Q: The target is a PvuIIC family transcriptional regulator from Bacillota, possibly just one domain of it.

Target: MNKVKEKRLEKNLTQLELANLVGVTPKYIGFIENGERNPSLQVAQKIASALGYGIDDIFLQAKCTKCT

Starting antibody Fv: VH: QVQLVQSGAEVKKPGSSVKVSCKASGYTLTDYLMHWVRQAPGQGLEWIGWIYAGEGSTEYNEKFKGKATITADESTNTAYMELSSLRSEDTAVYYCARRSDSSALGYWGQGTLVTVSS VL: DIQMTQSPSTLSASVGDRVTITCRSSQSLLLGLGINLLEWYQQKPGKAPKLLIYKGSNLQSGVPARFSGSGSGTEFTLTISSLQPDDFATYYCFQYYSRGKTFGQGTKVEVK

Predicted complex (target, then binder):
């Protein structure tokens, strides 16, 4: 699960405000936050930059169930 | 109506610990970040940290790492802050505060005075 | 951490005065699109702080129109256009741009 919602709330941003900073729709931000869509690397980097974090800080791969 | 009701004042000896509660009503605690802020007598406000109870995430002011532990209990809709190894300089009023839906820290608890004296 | 410096530390004023309080940050608080991650709070003795201004210039619901916020980046101003008796209090700016959130040291507005 990504941390987009958590970090957006930390900065007191609405989905609309974050969407405008990144150049996407607020609905698309919602889909990313809920895990329904995976952003491209370019969009993921814009989100992370807008929130003041590294891409791995927000989009850490949490779906590895058998990591060795 | 959103309300944050904190536990009562505490008098503690140096070296002990204290756990302050902040019971939320009018919203679900897991939906928003809860912040903790302190104010020593005659001094300014100082941010301690926040918890996002929905994900169990916390962030602390570096000054308070190892001193403060922020937790939440979803079943009672209550956030907690524990201070360990109390010293006289930890004497302060401690506040919990939540962001409003469209603005900054818009909802504050009434404050809890923690007095550390020998 | 981003350091926040308010001036003045204490201000003596009379009812009806225009009051101006400044807040300077060691780093820009501008996120983009005019969004500054800065807030202003009012606090009276024995009371919790009360939000006045958010995102640098937005007036919180229920706050009198005589309060306004201006500035961007590293310098911000809280203005009270005509001071009222209820406005004698201490005012704090607050940044939440960085992970370490910080308050200014406060400005006490007291009766001249």
């Amino acid at each position: 699960m990504n941390k987009v919602k958590e970090k957006r709330l930390e900065k007191n941003l609405t989905q609309l405000e974050l969407a405008n900073l990144v150049g996407v729709t607020p609905k698309y931000i919602g889909f990313i936050e809920n895990g329904e869509r995976n952003p491209s690397l370019q969009v993921a980097q814009k989100i992370a930059s807008a929130l003041g974090y590294g891409i791995d800080d927000i989009f850490l791969q949490a779906k590895c169930t058998k990591c060795t | 109506q959103v309300q944050l009701v904190q536990s009562g004042a505490e008098v503690k000896k140096p070296g002990s610990s204290v756990k302050v509660s902040c019971k939320a009503s009018g919203y679900t605690l897991t939906d928003y970040l809860m912040h903790w802020v302190r104010q020593a007598p005659g001094q300014g406000l100082e941010w301690i940290g926040w918890i996002y109870a929905g994900e169990g995430s916390t962030e602390y002011n570096e000054k308070f790492k190892g001193k403060a532990t922020i937790t939440a209990d979803e079943s009672t809709n209550t956030a907690y802050m524990e201070l360990s190894s109390l010293r006289s300089e930890d004497t302060a009023v401690y506040y919990c505060a939540r962001r409003s839906d469209s603005s900054a820290l818009g909802y504050w608890g009434q404050g809890t005075l923690v007095t550390v004296s020998s | 951490d981003i350091q926040m410096t308010q001036s003045p530390s204490t201000l003596s004023a009379s009812v009806g005065d225009r009051v101006t309080i400044t807040c300077r940050s060691s780093q820009s608080l501008l996120l983009g699109l005019g969004i500054n991650l800065l807030e202003w709070y009012q606090q009276k003795p024995g009371k919790a702080p009360k939000l006045l201004i958010y995102k640098g210039s937005n007036l919180q619901s229920g706050v009198p129109a005589r309060f306004s916020g201006s500035g961007s980046g590293t310098e911000f101003t809280l203005t009270i256009s005509s001071l009222q008796p209820d406005d004698f209090a201490t005012y704090y700016c607050f940044q939440y741009y960085s992970r370490g959130k910080t308050f200014g040291q406060g400005t006490k507005v007291e009766v001249k």

How does this design sit?

A: All structures and binding effects here are computed predictions, and none is measured. Numbering is sequential along each chain, with HC marking the heavy chain and LC the light.

HC L33, W50 and Y52 cover the target's helical E6, L9 and E10. LC L31, L33 and I35 gather around target L13 and L21, while LC L37 and Y96 meet target K11. LC K55, R99 and K101 form salt bridges with target E17, D57 and E10, respectively. This design is the first reference, and each candidate is built on and compared with the current one.

Q: HC E55, in CDR-H2, only grazes target E6. What does E55Q do?

A: It is predicted to strengthen binding and becomes the reference. Glutamine hydrogen-bonds to the backbone of target N2, and removing a negative charge near E6 probably relieves repulsion.

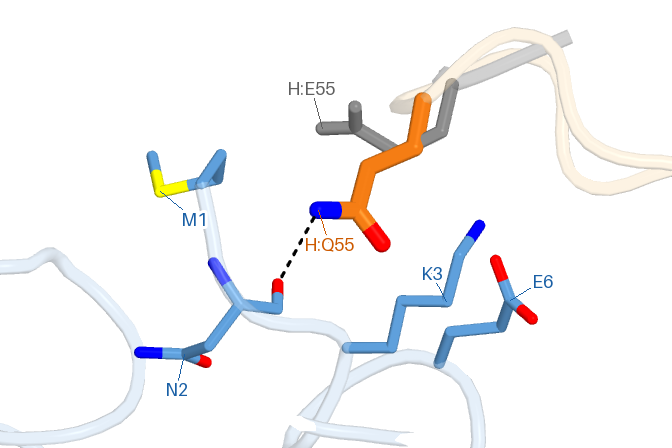
HC E55Q near target N2 and E6, with the old side chain gray, the new one orange and target residues blue. Each close-up shows one of several predicted models, with close polar atoms joined by dashes; the description keeps to bonds found in a majority of the models.

Q: LC L37, in CDR-L1, rests against target K11. What about L37A?

A: The mutation is expected to reduce affinity and is dropped. Alanine makes no lasting contact, and LC L31 loses target L21, although LC E39 gains a hydrogen bond to target N12. Leucine probably supplies useful cover for the lysine's hydrocarbon stem.

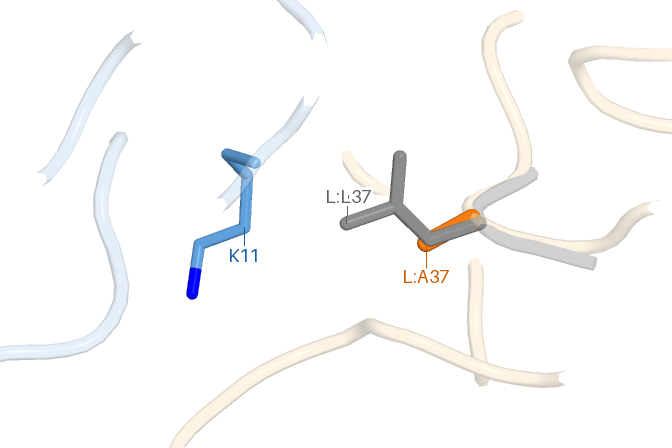
LC L37A beside target K11.

Q: HC Q55 bonds to the backbone of target N2. How does Q55Y fare?

A: Predicted binding is about the same, so glutamine stays. Tyrosine keeps that bond and lies against target M1, E6 and C64, but the added contact brings no evident gain.

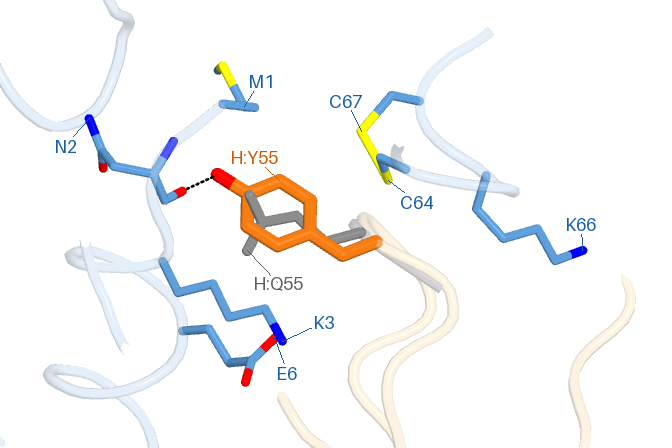
HC Q55Y near target M1, N2, E6 and C64.

Q: What if LC L37, against target K11, undergoes L37R?

A: This is predicted to weaken binding greatly, and leucine stays. Arginine bonds to the K11 backbone, but LC I35 loses target L13 and E17, and LC K55 loses its bond to target N12. A long, positive side chain beside lysine probably unsettles its neighbors.

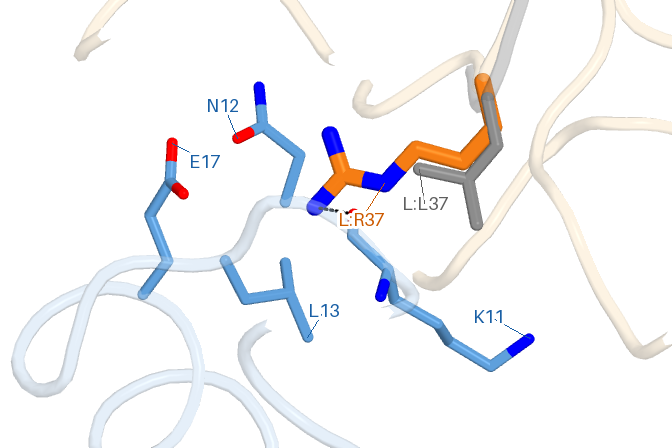
LC L37R with target K11, N12, L13 and E17.

Q: And L37Y, at that same LC contact with target K11?

A: It is predicted to destabilize the complex severely and is discarded. No reliable pose emerges, so the reason is uncertain, though the ring may be too bulky.

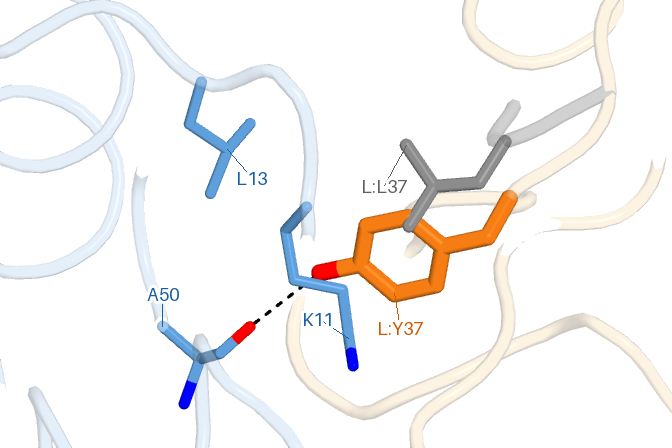
LC L37Y near target K11, L13 and A50.

Q: HC S103, in CDR-H3, has no persistent target contact in the reference. What follows from S103M?

A: A large reduction in affinity is expected, so serine remains. The candidate cannot be placed with confidence; the loop may lack room for methionine.

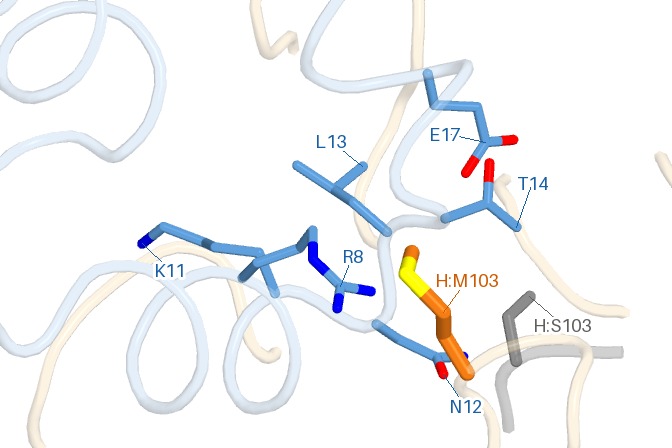
HC S103M laid onto the earlier design's pose, near target K11, N12 and L13.

Q: LC Y97, in CDR-L3, bonds to target K11 through its own backbone. What does Y97I do?

A: It is predicted to stabilize the complex and joins the reference. The backbone bond persists, so the contacts don't explain the gain. Isoleucine might suit the loop's shape better.

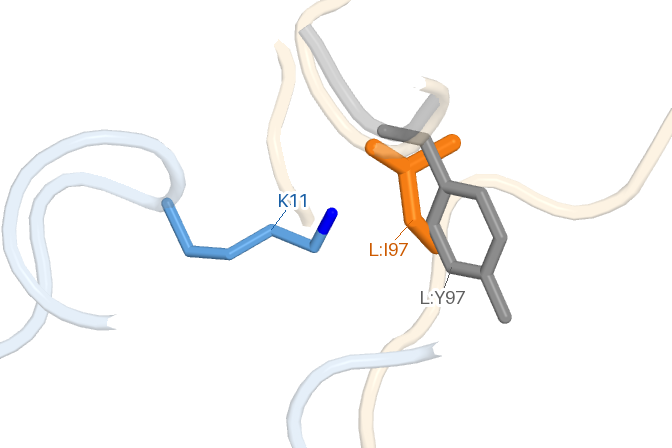
LC Y97I beside target K11.

Q: Back at HC Q55 and its bond to target N2, what about Q55F?

A: Expected affinity hardly changes, and glutamine stays. Phenylalanine trades the bond for contact with target M1 and K3, while HC D101 gains a salt bridge to target R8. Since glutamine, tyrosine and phenylalanine fare alike, shedding the original charge probably matters more than the bond.

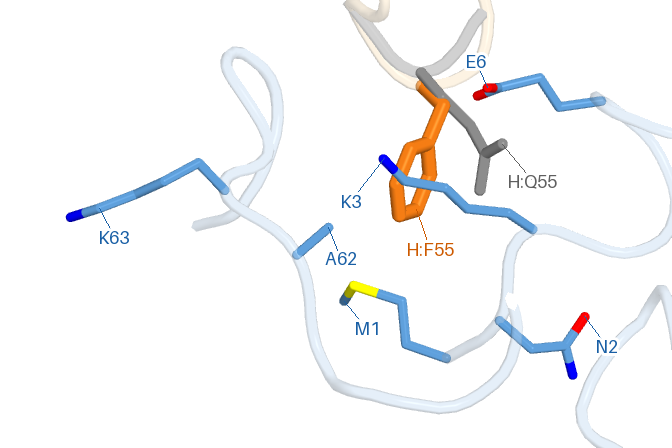
HC Q55F near target M1, N2, K3 and E6.

Q: HC D101, in CDR-H3, just brushes target N12. And D101N?

A: Binding is predicted to hold about level, so it is not adopted. Asparagine finds no stable contact, suggesting that this position contributes little directly.

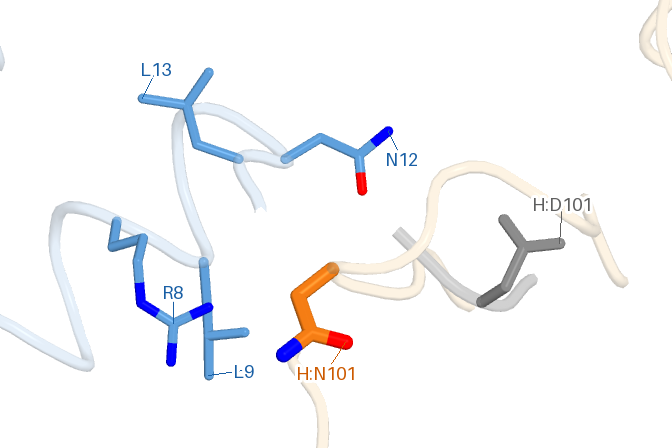
HC D101N near target R8, L9 and N12, with the old binder laid onto the new pose.

Q: LC L31, in CDR-L1, nestles against target L13 and L21. How does L31I fare?

A: The complex is predicted to be about as stable, and leucine remains. Isoleucine keeps only L13, which LC I35 loses, while LC K55 gains packing against target E17. A similarly sized hydrophobic residue seems tolerable.

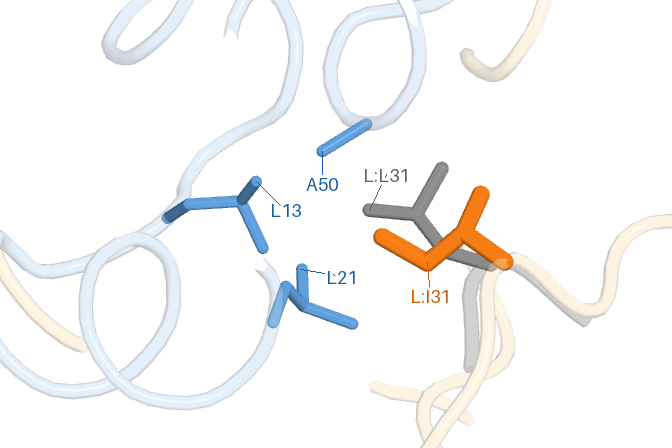
LC L31I with target L13, L21 and A50.

Q: HC Y52, in CDR-H2, lies across target E6 and L9. What about Y52G?

A: It is expected to reduce affinity sharply and is dropped. Glycine scarcely reaches E6 and loses L9, probably exposing the helix surface that the ring covers.

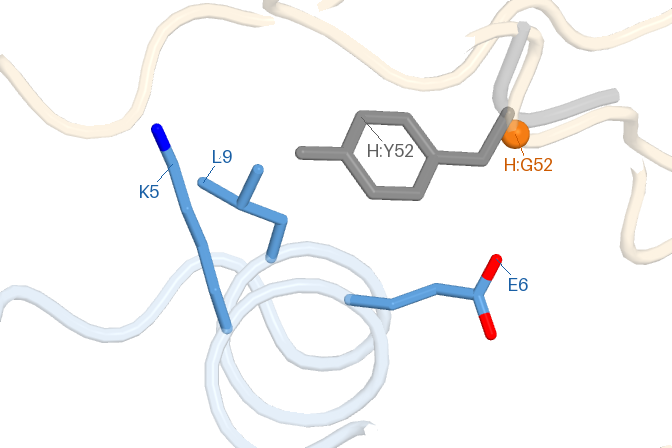
HC Y52G near target K5, E6 and L9.

Q: The backbone of HC S102, in CDR-H3, bonds to target N12. What does S102H do?

A: Little change in binding is predicted, so serine stays. Histidine only skims N12, suggesting that this particular bond is dispensable.

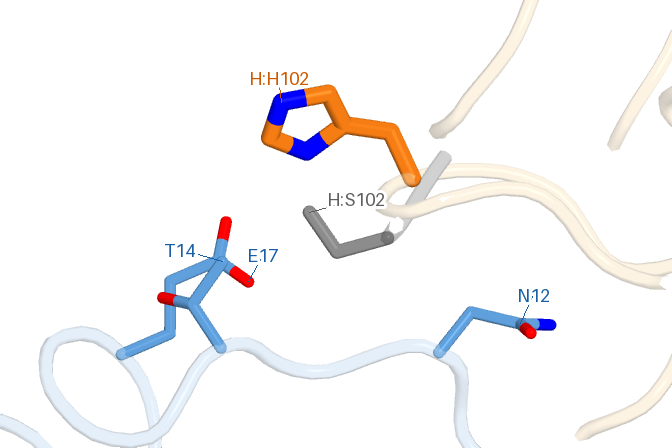
HC S102H near target N12, T14 and E17.

Q: HC A104, in the same loop, lightly touches target N12. And A104S?

A: This is expected to enhance affinity and enters the reference. Serine hydrogen-bonds to N12. HC R99 now bonds to N12 and the backbone of target L9, while HC S103 loses a backbone bond to N12. The small hydroxyl probably helps organize a polar network around the asparagine's amide.

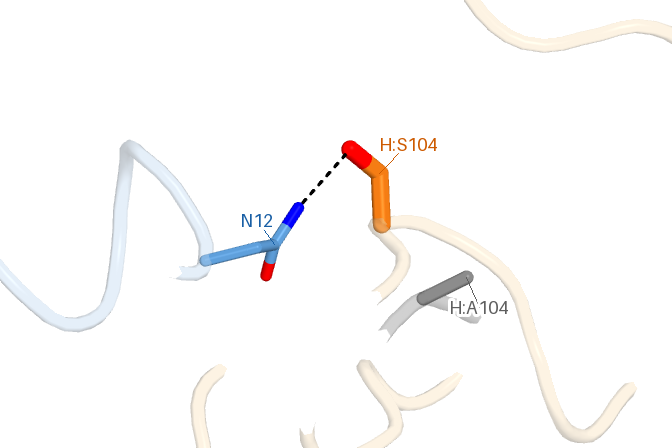
HC A104S beside target N12.

Q: LC I35, in CDR-L1, sits against target L13 and E17. What happens with I35H?

A: Binding is predicted to weaken considerably, so isoleucine remains. Histidine keeps both contacts and adds target L21, but LC L31 loses L13 and L21, and LC L33 loses target N20. The polar ring likely disrupts the hydrophobic cluster.

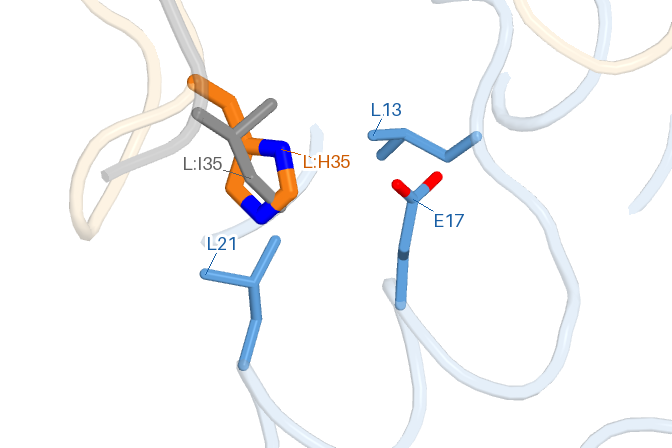
LC I35H with target L13, E17 and L21.

Q: HC S103 now makes only glancing contact with target N12. What about S103G?

A: It is predicted to destabilize the complex and is set aside. Glycine makes a backbone bond to N12, but HC R99 loses its hold on target L9. Added flexibility may loosen the loop.

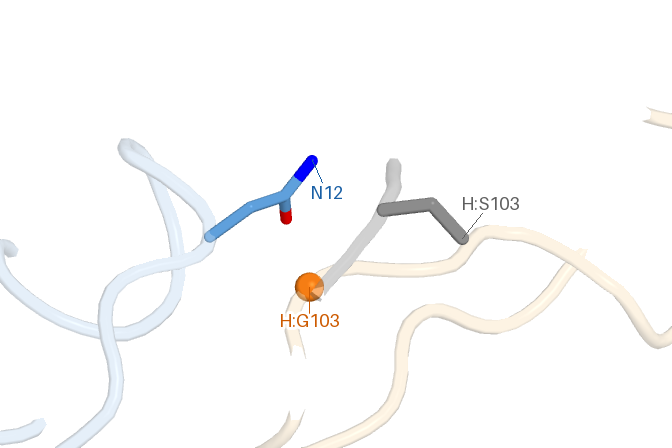
HC S103G beside target N12, with the old binder laid onto the new pose.

Q: LC Y96, in CDR-L3, leans on target K11 and N12. How does Y96R fare?

A: Expected affinity falls steeply, so tyrosine stays. Arginine touches only N12, and both HC R99 and HC S104 lose their bonds to it. The ring probably supports that network, while a positive charge is ill suited to K11.

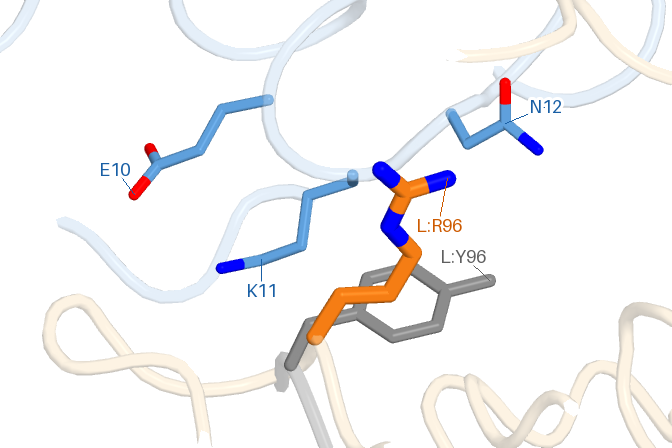
LC Y96R near target E10, K11 and N12.

Q: LC K101, also in CDR-L3, forms a salt bridge with target E10 but lies near the like-charged target K11. What does K101H do?

A: It is predicted to weaken binding and is not kept. Histidine still touches E10 but forms no salt bridge. That attraction apparently outweighs any repulsion from K11.

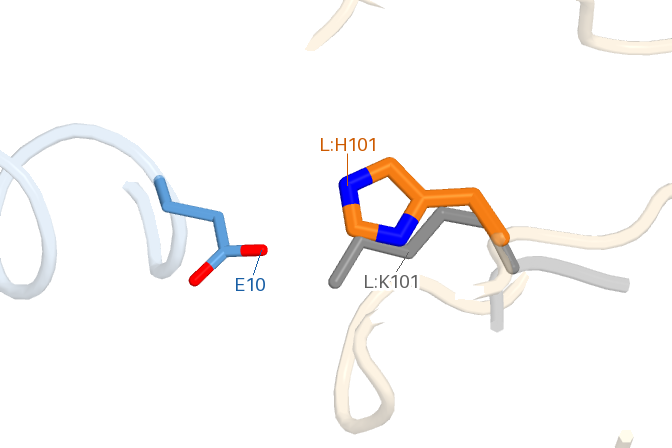
LC K101H beside target E10.

Q: Returning to LC L31, against target L13 and L21, what about L31F?

A: The complex is predicted to be much less stable, and leucine stays. Phenylalanine adds target K11, A50 and L51, yet HC R99 loses its bond to target L9. The larger ring may shift how the whole Fv sits.

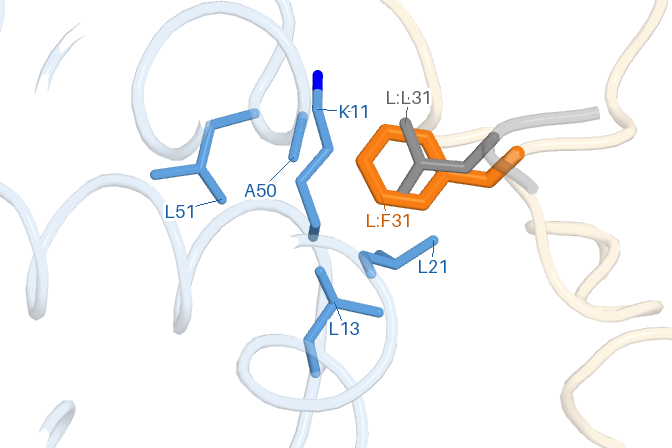
LC L31F with target K11, L13, L21, A50 and L51.

Q: Which design is best overall?

A: The one combining HC E55Q, HC A104S and LC Y97I. It is predicted to bind far more strongly than the start, with a confidently modelled interface.

Final design: VH: QVQLVQSGAEVKKPGSSVKVSCKASGYTLTDYLMHWVRQAPGQGLEWIGWIYAGQGSTEYNEKFKGKATITADESTNTAYMELSSLRSEDTAVYYCARRSDSSSLGYWGQGTLVTVSS VL: DIQMTQSPSTLSASVGDRVTITCRSSQSLLLGLGINLLEWYQQKPGKAPKLLIYKGSNLQSGVPARFSGSGSGTEFTLTISSLQPDDFATYYCFQYISRGKTFGQGTKVEVK

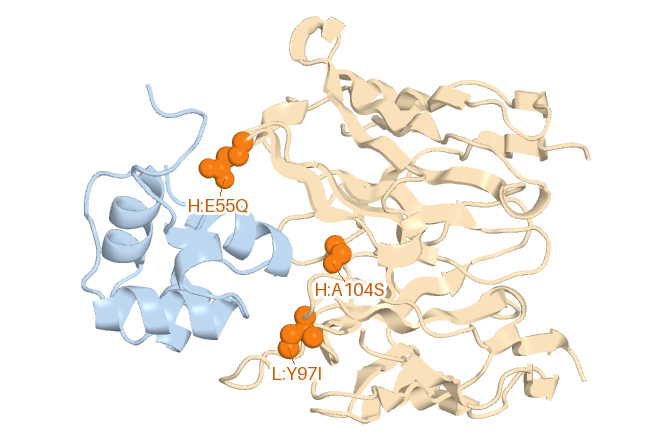
The final complex, with the target pale blue, the binder pale orange and side chains differing from the start as orange spheres.

Q: What does this target want from a binder?

A: The predictions favor aromatic cover from HC Y52 over target E6 and L9, and from LC Y96 at target K11 and N12. They favor medium-sized aliphatic side chains at LC 31, 35 and 37, around target K11, L13 and L21, and isoleucine at LC 97.

Among polar contacts, they favor HC S104 and R99 bonding to target N12, serine at HC 103, and the positive LC K101 opposite target E10. HC 55 does best uncharged, while HC 101 and 102 tolerate the changes tried.

They disfavor stripping away packing side chains, putting arginine beside target K11, and adding rings at LC 31, 35 or 37. Extra contacts can cost more than they offer when they displace neighboring ones.